# Reading a minibinder interface one edit at a time

The target is a type VI secretion protein from Acinetobacter sp. C16S1, or possibly one domain of it: MICILSFIFLTTACHAKSYNLTQEQMQIKNFGFSYCLTKFNSKPLSDEASKAMGGYFQKGNHDENAYKNIKEFINNYVVNDNNVYKDTNDKSILMTCLDLYNLKEYNDIVKKQDKFIFR

The starting design is a 73-residue minibinder: NNKEIALELIELMRGVNEELAEKAPDYEKQVEKANEKEKERLVQYFILLLEEVEDEMTEEQKKILEELKEAAS

Predicted structure:
Amino acid sequence: MICILSFIFLTTACHAKSYNLTQEQMQIKNFGFSYCLTKFNSKPLSDEASKAMGGYFQKGNHDENAYKNIKEFINNYVVNDNNVYKDTNDKSILMTCLDLYNLKEYNDIVKKQDKFIFR
Amino acid sequence: NNKEIALELIELMRGVNEELAEKAPDYEKQVEKANEKEKERLVQYFILLLEEVEDEMTEEQKKILEELKEAAS
Repeated sequence: MICILSFIFLTTACHAKSYNLTQEQMQIKNFGFSYCLTKFNSKPLSDEASKAMGGYFQKGNHDENAYKNIKEFINNYVVNDNNVYKDTNDKSILMTCLDLYNLKEYNDIVKKQDKFIFR
Repeated sequence: NNKEIALELIELMRGVNEELAEKAPDYEKQVEKANEKEKERLVQYFILLLEEVEDEMTEEQKKILEELKEAAS
């Protein structure tokens, strides 16, 4: 009884839209994150990211111009970012893409793509 | 006709660079499995991928892409 009630409340709290994005916005946001991860130098990681990118495009409902805008934003962000691993001085794609994912400006550009949603 | 457009886009990808050429067999499998709505989405996705690499395309390849985009519209 108690575990079931606690589980229900946790599920409701998790669904309280902590990200304040719609399902359609989340699909293109995750497309963009996957696109960012395709920039890994490791081929197995880049290939997996590429599959996810295609998957989130297929799940999405935006016109292709939305995806172009997202890719352009990410390309500019990645070029200007200086995340490196201290021990190797190699560029940290994972850290860069995670920082992007949590960026307020990224959420803002995602929301701006709503004009490209098919109705 | 989305199947034909999708397959032509995949053939264009084979000619542009090695990365796209390597992925072409998987894209062909996706087209074969796709229903009509999914094929339409795949056409748009393949256009998006090719536009990312337009700087690696010849003028003839760019012309083919524009013709396929018009056919898909």

The site is mostly helical. The binder's third helix lies across target F31, M53, G54, F57, Q58 and Y67 and reaches K68 and K71, while its second helix meets target K43 and S50. All structures and outcomes here are computed, with effects on binding predicted from modelled interfaces rather than measured.

Every edit is to the binder. Each variant is built on the running best and compared with it, beginning with the starting design.

## The middle of helix 3

What does L48N do? This variant underperforms in silico by a wide margin. Binder L48 nestles among target F31, F57, Y67, K68 and K71, whereas asparagine only grazes F57 and E64. Binder D26 gains a salt bridge to target K51, but binder E51 loses one to K68. A small polar amide is probably a poor match for these aromatic rings and lysine stems.

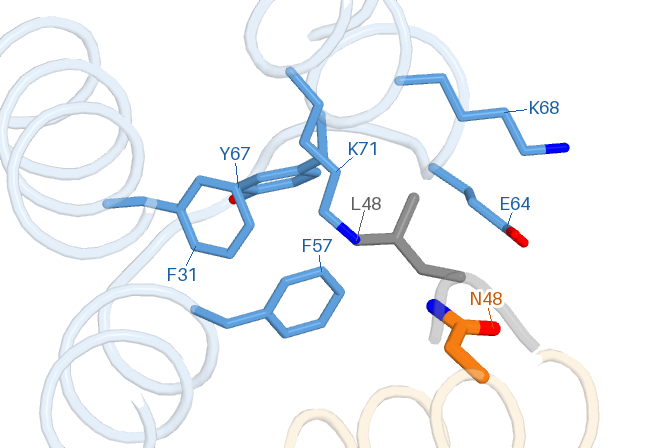
L48N near target F31, F57, Y67 and K71, with the old side chain in gray, the new one in orange and target residues in blue. Only one of the repeated predictions is pictured each time, with dashes for its possible hydrogen bonds; the text goes by what most predictions agree on, which may be fewer bonds.

How does Y45H fare? It also underperforms heavily. Binder Y45 covers target M53, G54 and F57 and hydrogen bonds to the G54 backbone. With histidine, the model cannot place the binder reliably. Glycine leaves room for a ring to lie close to the target helix, and the smaller, more polar imidazole may fill that space less well.

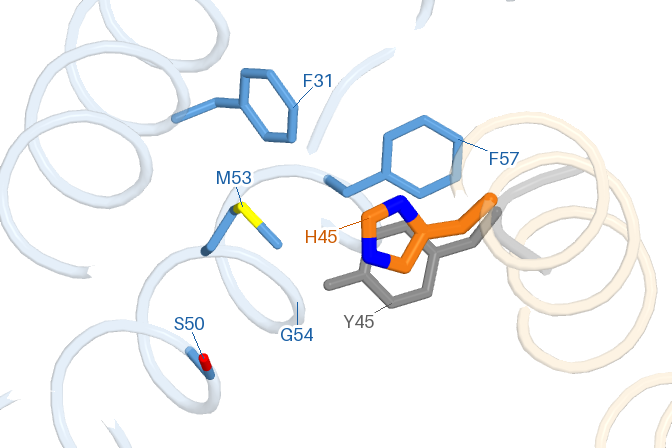
Y45H beside target M53, G54 and F57.

What about R41Q together with E51V? The pair greatly underperforms the running best. Binder R41 rests against target F57 and hydrogen bonds to Y67 and the backbones of F57 and H62, while binder E51 pairs with target K68. Both charges disappear and the pose becomes uncertain, so the blame cannot be divided.

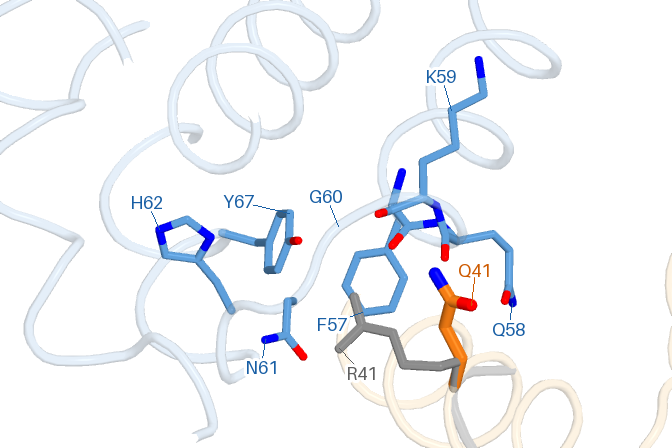
R41Q laid onto the earlier design's pose, near target F57, H62 and Y67.

What happens with L42P? The variant underperforms badly in silico. Binder L42 leans on target Q58, which proline hardly reaches. Proline also lacks the backbone NH that a helix relies on, so it may disturb the stretch carrying binder R41 and Y45.

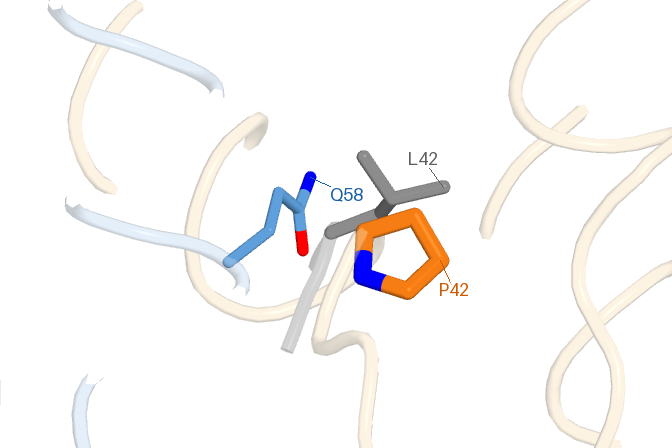
L42P next to target Q58.

## Helix 2 and the flanks of helix 3

Does E19D change anything? It outperforms the starting design in silico and becomes the running best. Binder E19 has no consistent partner, but aspartate forms a salt bridge with target K43. The shorter side chain seems to put the charge in a useful place, even though the target's acidic D47 is close by.

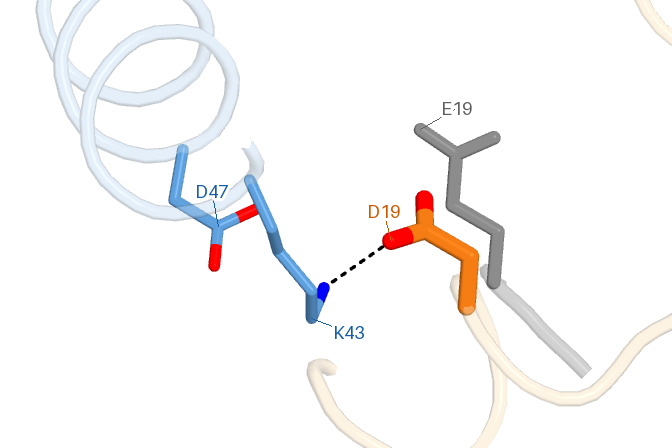
E19D with target K43 and D47.

How do E22D and E52Y do as a pair? Together they underperform severely. Binder E22 pairs with target K43, and binder E52 hydrogen bonds to target Y35 and forms a salt bridge with K71. The variant has no dependable pose. Trading the acid at 52 for a bulky ring is a plausible cause, though this variant alone cannot show it.

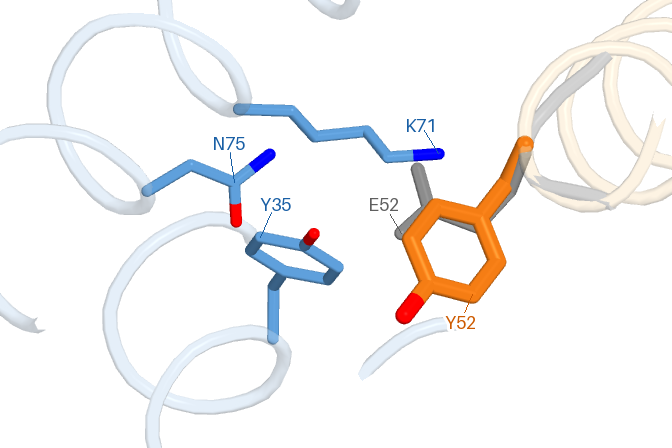
E52Y laid onto the earlier design's pose, near target Y35 and K71.

What comes of N17D with R41K? This combination underperforms the running best. Binder position 17, in a loop, makes no lasting target contact either way. Lysine at 41 keeps the hydrogen bond to the target F57 backbone and reaches G60 and Q58, but gives up H62 and Y67. That rearrangement is the likelier cause, although the edits are not separated here.

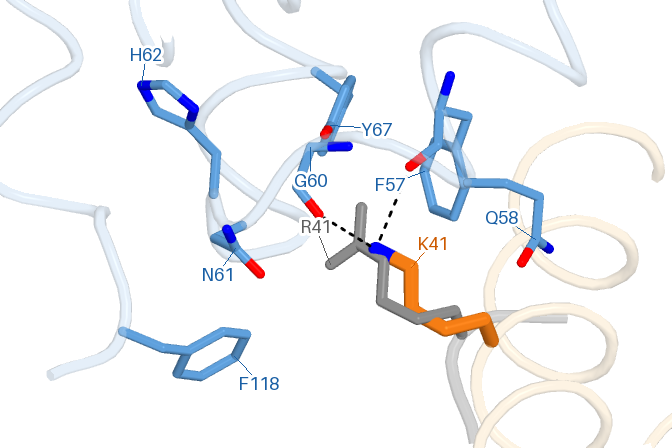
R41K among target F57, Q58, G60, H62 and Y67.

What does I47Y bring? The variant is roughly level with the running best in silico and is not kept. Binder I47 has no stable contact with the target, and tyrosine merely brushes target E64. A larger side chain apparently adds little when it finds so little surface to cover.

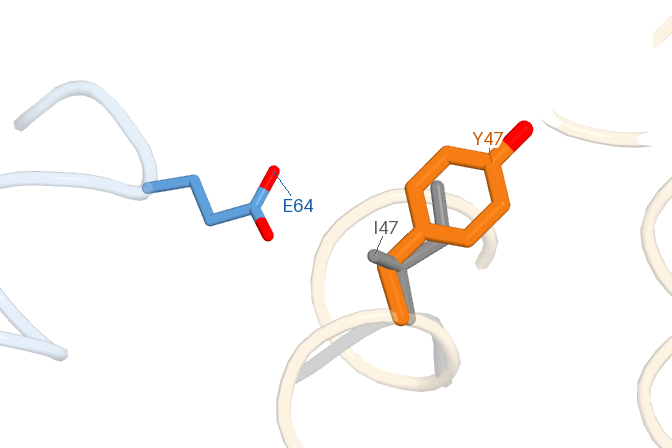
I47Y near target E64.

And E38D combined with E52D? The pair outperforms the running best, and both edits join E19D. Binder position 38 only skims target Q58 before and after. Binder D52 keeps the salt bridge to target K71 but loses contact with Y35. These contacts do not explain the gain, and neither edit can be credited alone.

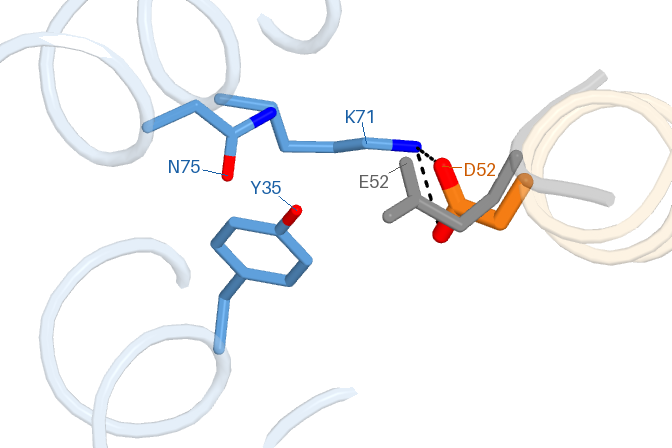
E52D with target Y35, K71 and N75.

Where does K23R land? It underperforms in silico. Binder K23 forms a salt bridge with target D47 while sitting near the like-charged K43. Arginine keeps the bridge and adds a hydrogen bond to target S50, which looks attractive. However, binder L48 loses contact with target K71, so the bulkier group may shift the fit elsewhere.

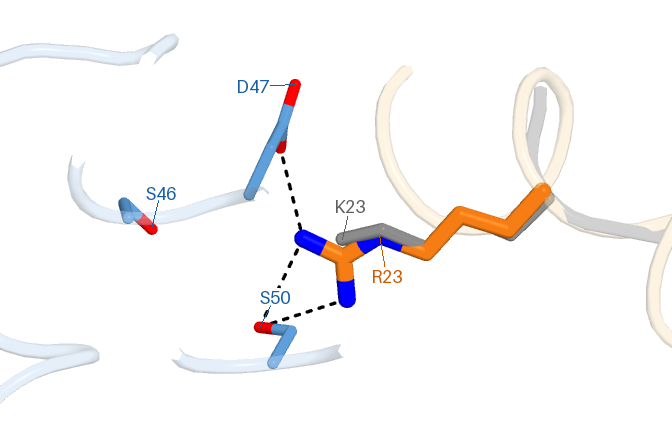
K23R beside target S46, D47 and S50.

## Position 48 and the salt bridges

What is the effect of L48A? The variant underperforms by a long way. Leucine's contacts with target F31, F57, Y67, K68 and K71 give way to an unresolved pose. Alanine is nonpolar and suits a helix, but its methyl group is probably too small to fill this pocket.

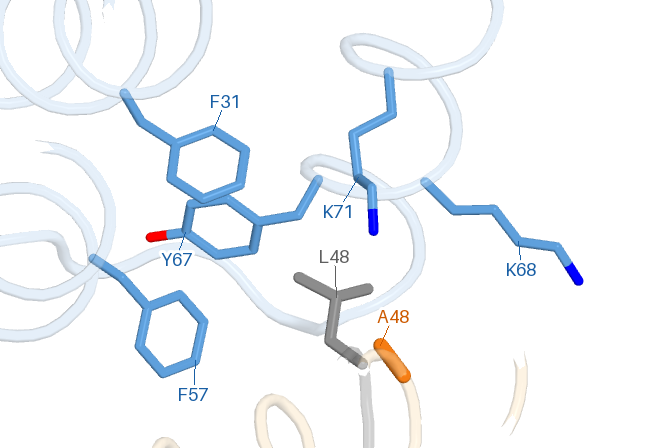
L48A amid target F31, F57, Y67, K68 and K71.

How does E22R fare alongside D52I? In silico, the pair underperforms sharply. Binder E22 and D52 form salt bridges with target K43 and K71, respectively. One edit reverses a charge and the other removes one, and the model no longer settles on a placement. Either could be costly opposite a lysine.

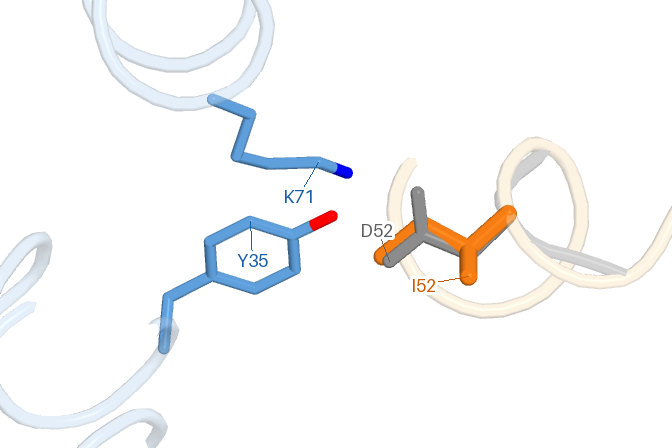
D52I laid onto the earlier design's pose, near target Y35 and K71.

What does E22D do on its own? It performs about the same as the running best and is not carried forward. Aspartate preserves the salt bridge to target K43 and is no longer close to target D47. Either acid seems to serve, which points to E52Y as the trouble in the earlier pair, though the background has since changed.

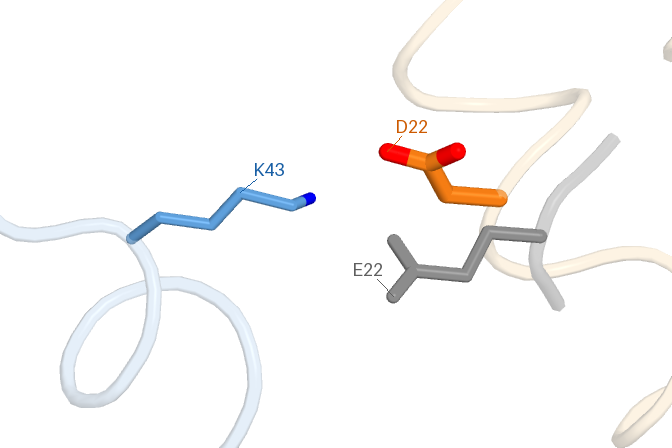
E22D facing target K43.

What follows from L48K? This variant underperforms dramatically, and the model loses confidence in the pose. Lysine has a long nonpolar stem, but in leucine's place it would bring a positive charge among the target's aromatic rings and near K68 and K71. Burial and repulsion could both count against it.

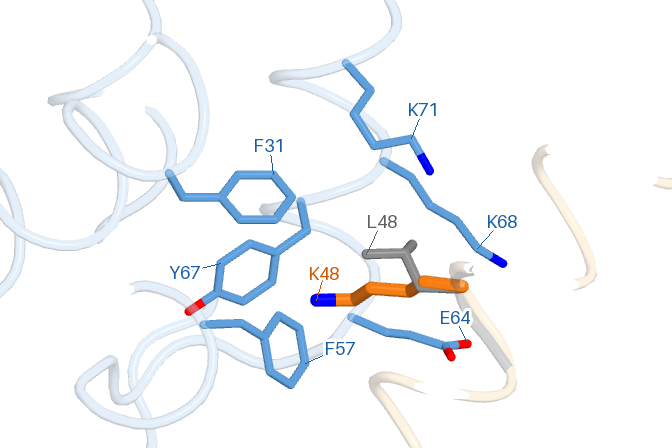
L48K laid onto the earlier design's pose, near target F31, F57, Y67, K68 and K71.

And L48M? It outperforms the running best in silico and takes its place. Methionine keeps contact with target F31, F57 and K71 but not Y67 or K68. Binder E51 also loses its bridge to target K68 and sits near the like-charged E64. The contacts alone would not suggest a gain. Perhaps the flexible, unbranched chain fits more comfortably while remaining nonpolar.

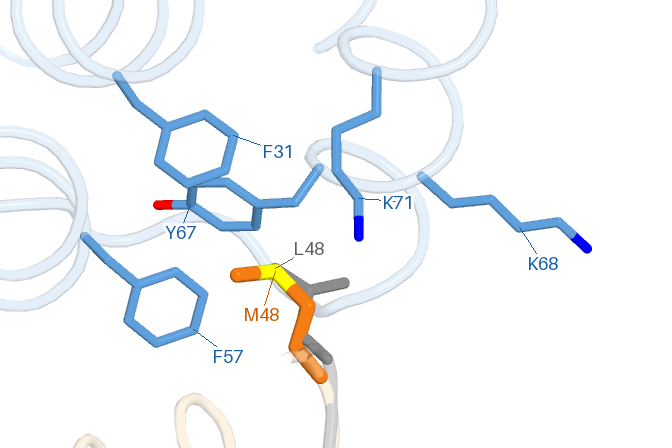
L48M among target F31, F57, Y67, K68 and K71.

## Positions 41, 42 and 48

How does R41K do by itself? It underperforms the running best. As before, lysine reaches target F57, Q58 and G60 but drops arginine's hydrogen bonds to the H62 backbone and Y67. Positive charge is apparently not enough. Arginine's broad, flat guanidinium can donate hydrogen bonds across a wider span than lysine's amine.

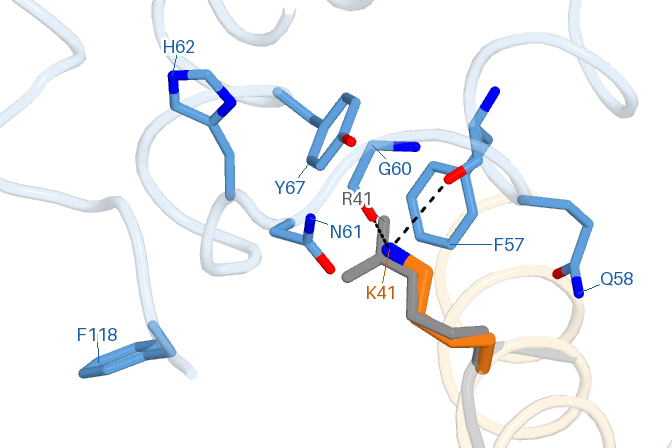
R41K with target F57, Q58, G60, H62 and Y67.

What about R41H plus M48Q? The variant underperforms steeply in silico, and its placement is uncertain. Histidine is likely too short for arginine's links to target F57, H62 and Y67. Glutamine is close to methionine in size but would put a polar amide against target F31 and F57. Neither effect is isolated.

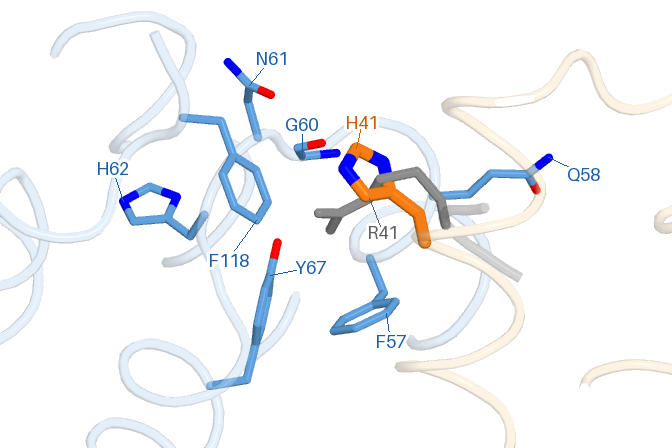
R41H near target F57, H62 and Y67.

How do L42S and M48W combine? They underperform the running best by a large margin, with no trustworthy pose. Serine removes the leucine side chain that lies against target Q58. Tryptophan may be too large and rigid for methionine's space between target F31, F57 and K71. Either edit, or both, could be responsible.

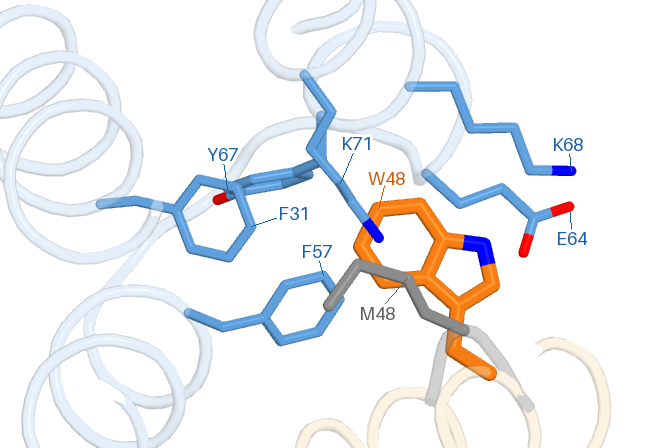
M48W near target F31, F57, Y67 and K71.

## The whole interface

The best design carries E19D, E38D, L48M and E52D. It far outperforms the starting design in silico, and its interface is predicted with confidence.

Its sequence is: NNKEIALELIELMRGVNEDLAEKAPDYEKQVEKANEKDKERLVQYFIMLLEDVEDEMTEEQKKILEELKEAAS

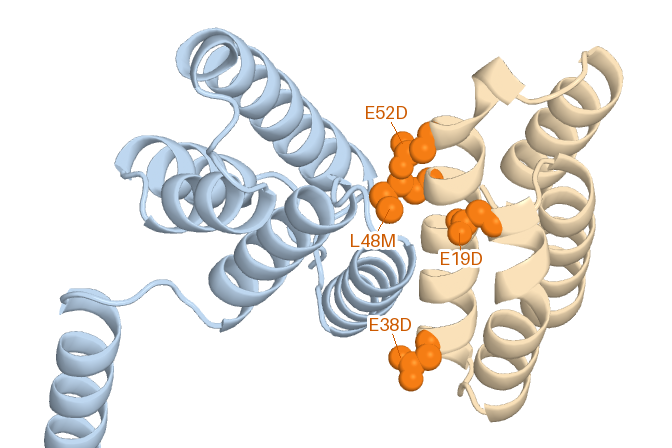
The final complex, with the target in pale blue, the binder in pale orange and the side chains that differ from the start as orange spheres.

The predictions favor a binder that surrounds target F57 with positions 41, 44, 45 and 48 of helix 3. They favor arginine at 41, bonding to the target backbone and Y67, and tyrosine at 45, lying over target M53 and G54. Q44 also touches F57 but is never varied. Position 48 does best with a medium-sized nonpolar side chain, methionine ahead of leucine, and leucine at 42 covers target Q58.

Around that core, the predictions favor acids facing the target's lysines: aspartate at 19 and either acid at 22 for K43, and an acid at 52 for K71. Lysine is preferred to arginine at 23, opposite target D47.

The models argue against small, polar or charged residues at 48, lysine at 41, histidine at 45 and proline at 42. Tryptophan at 48 and losing the acid at 22 or 52 also look risky, though that evidence comes only from paired edits.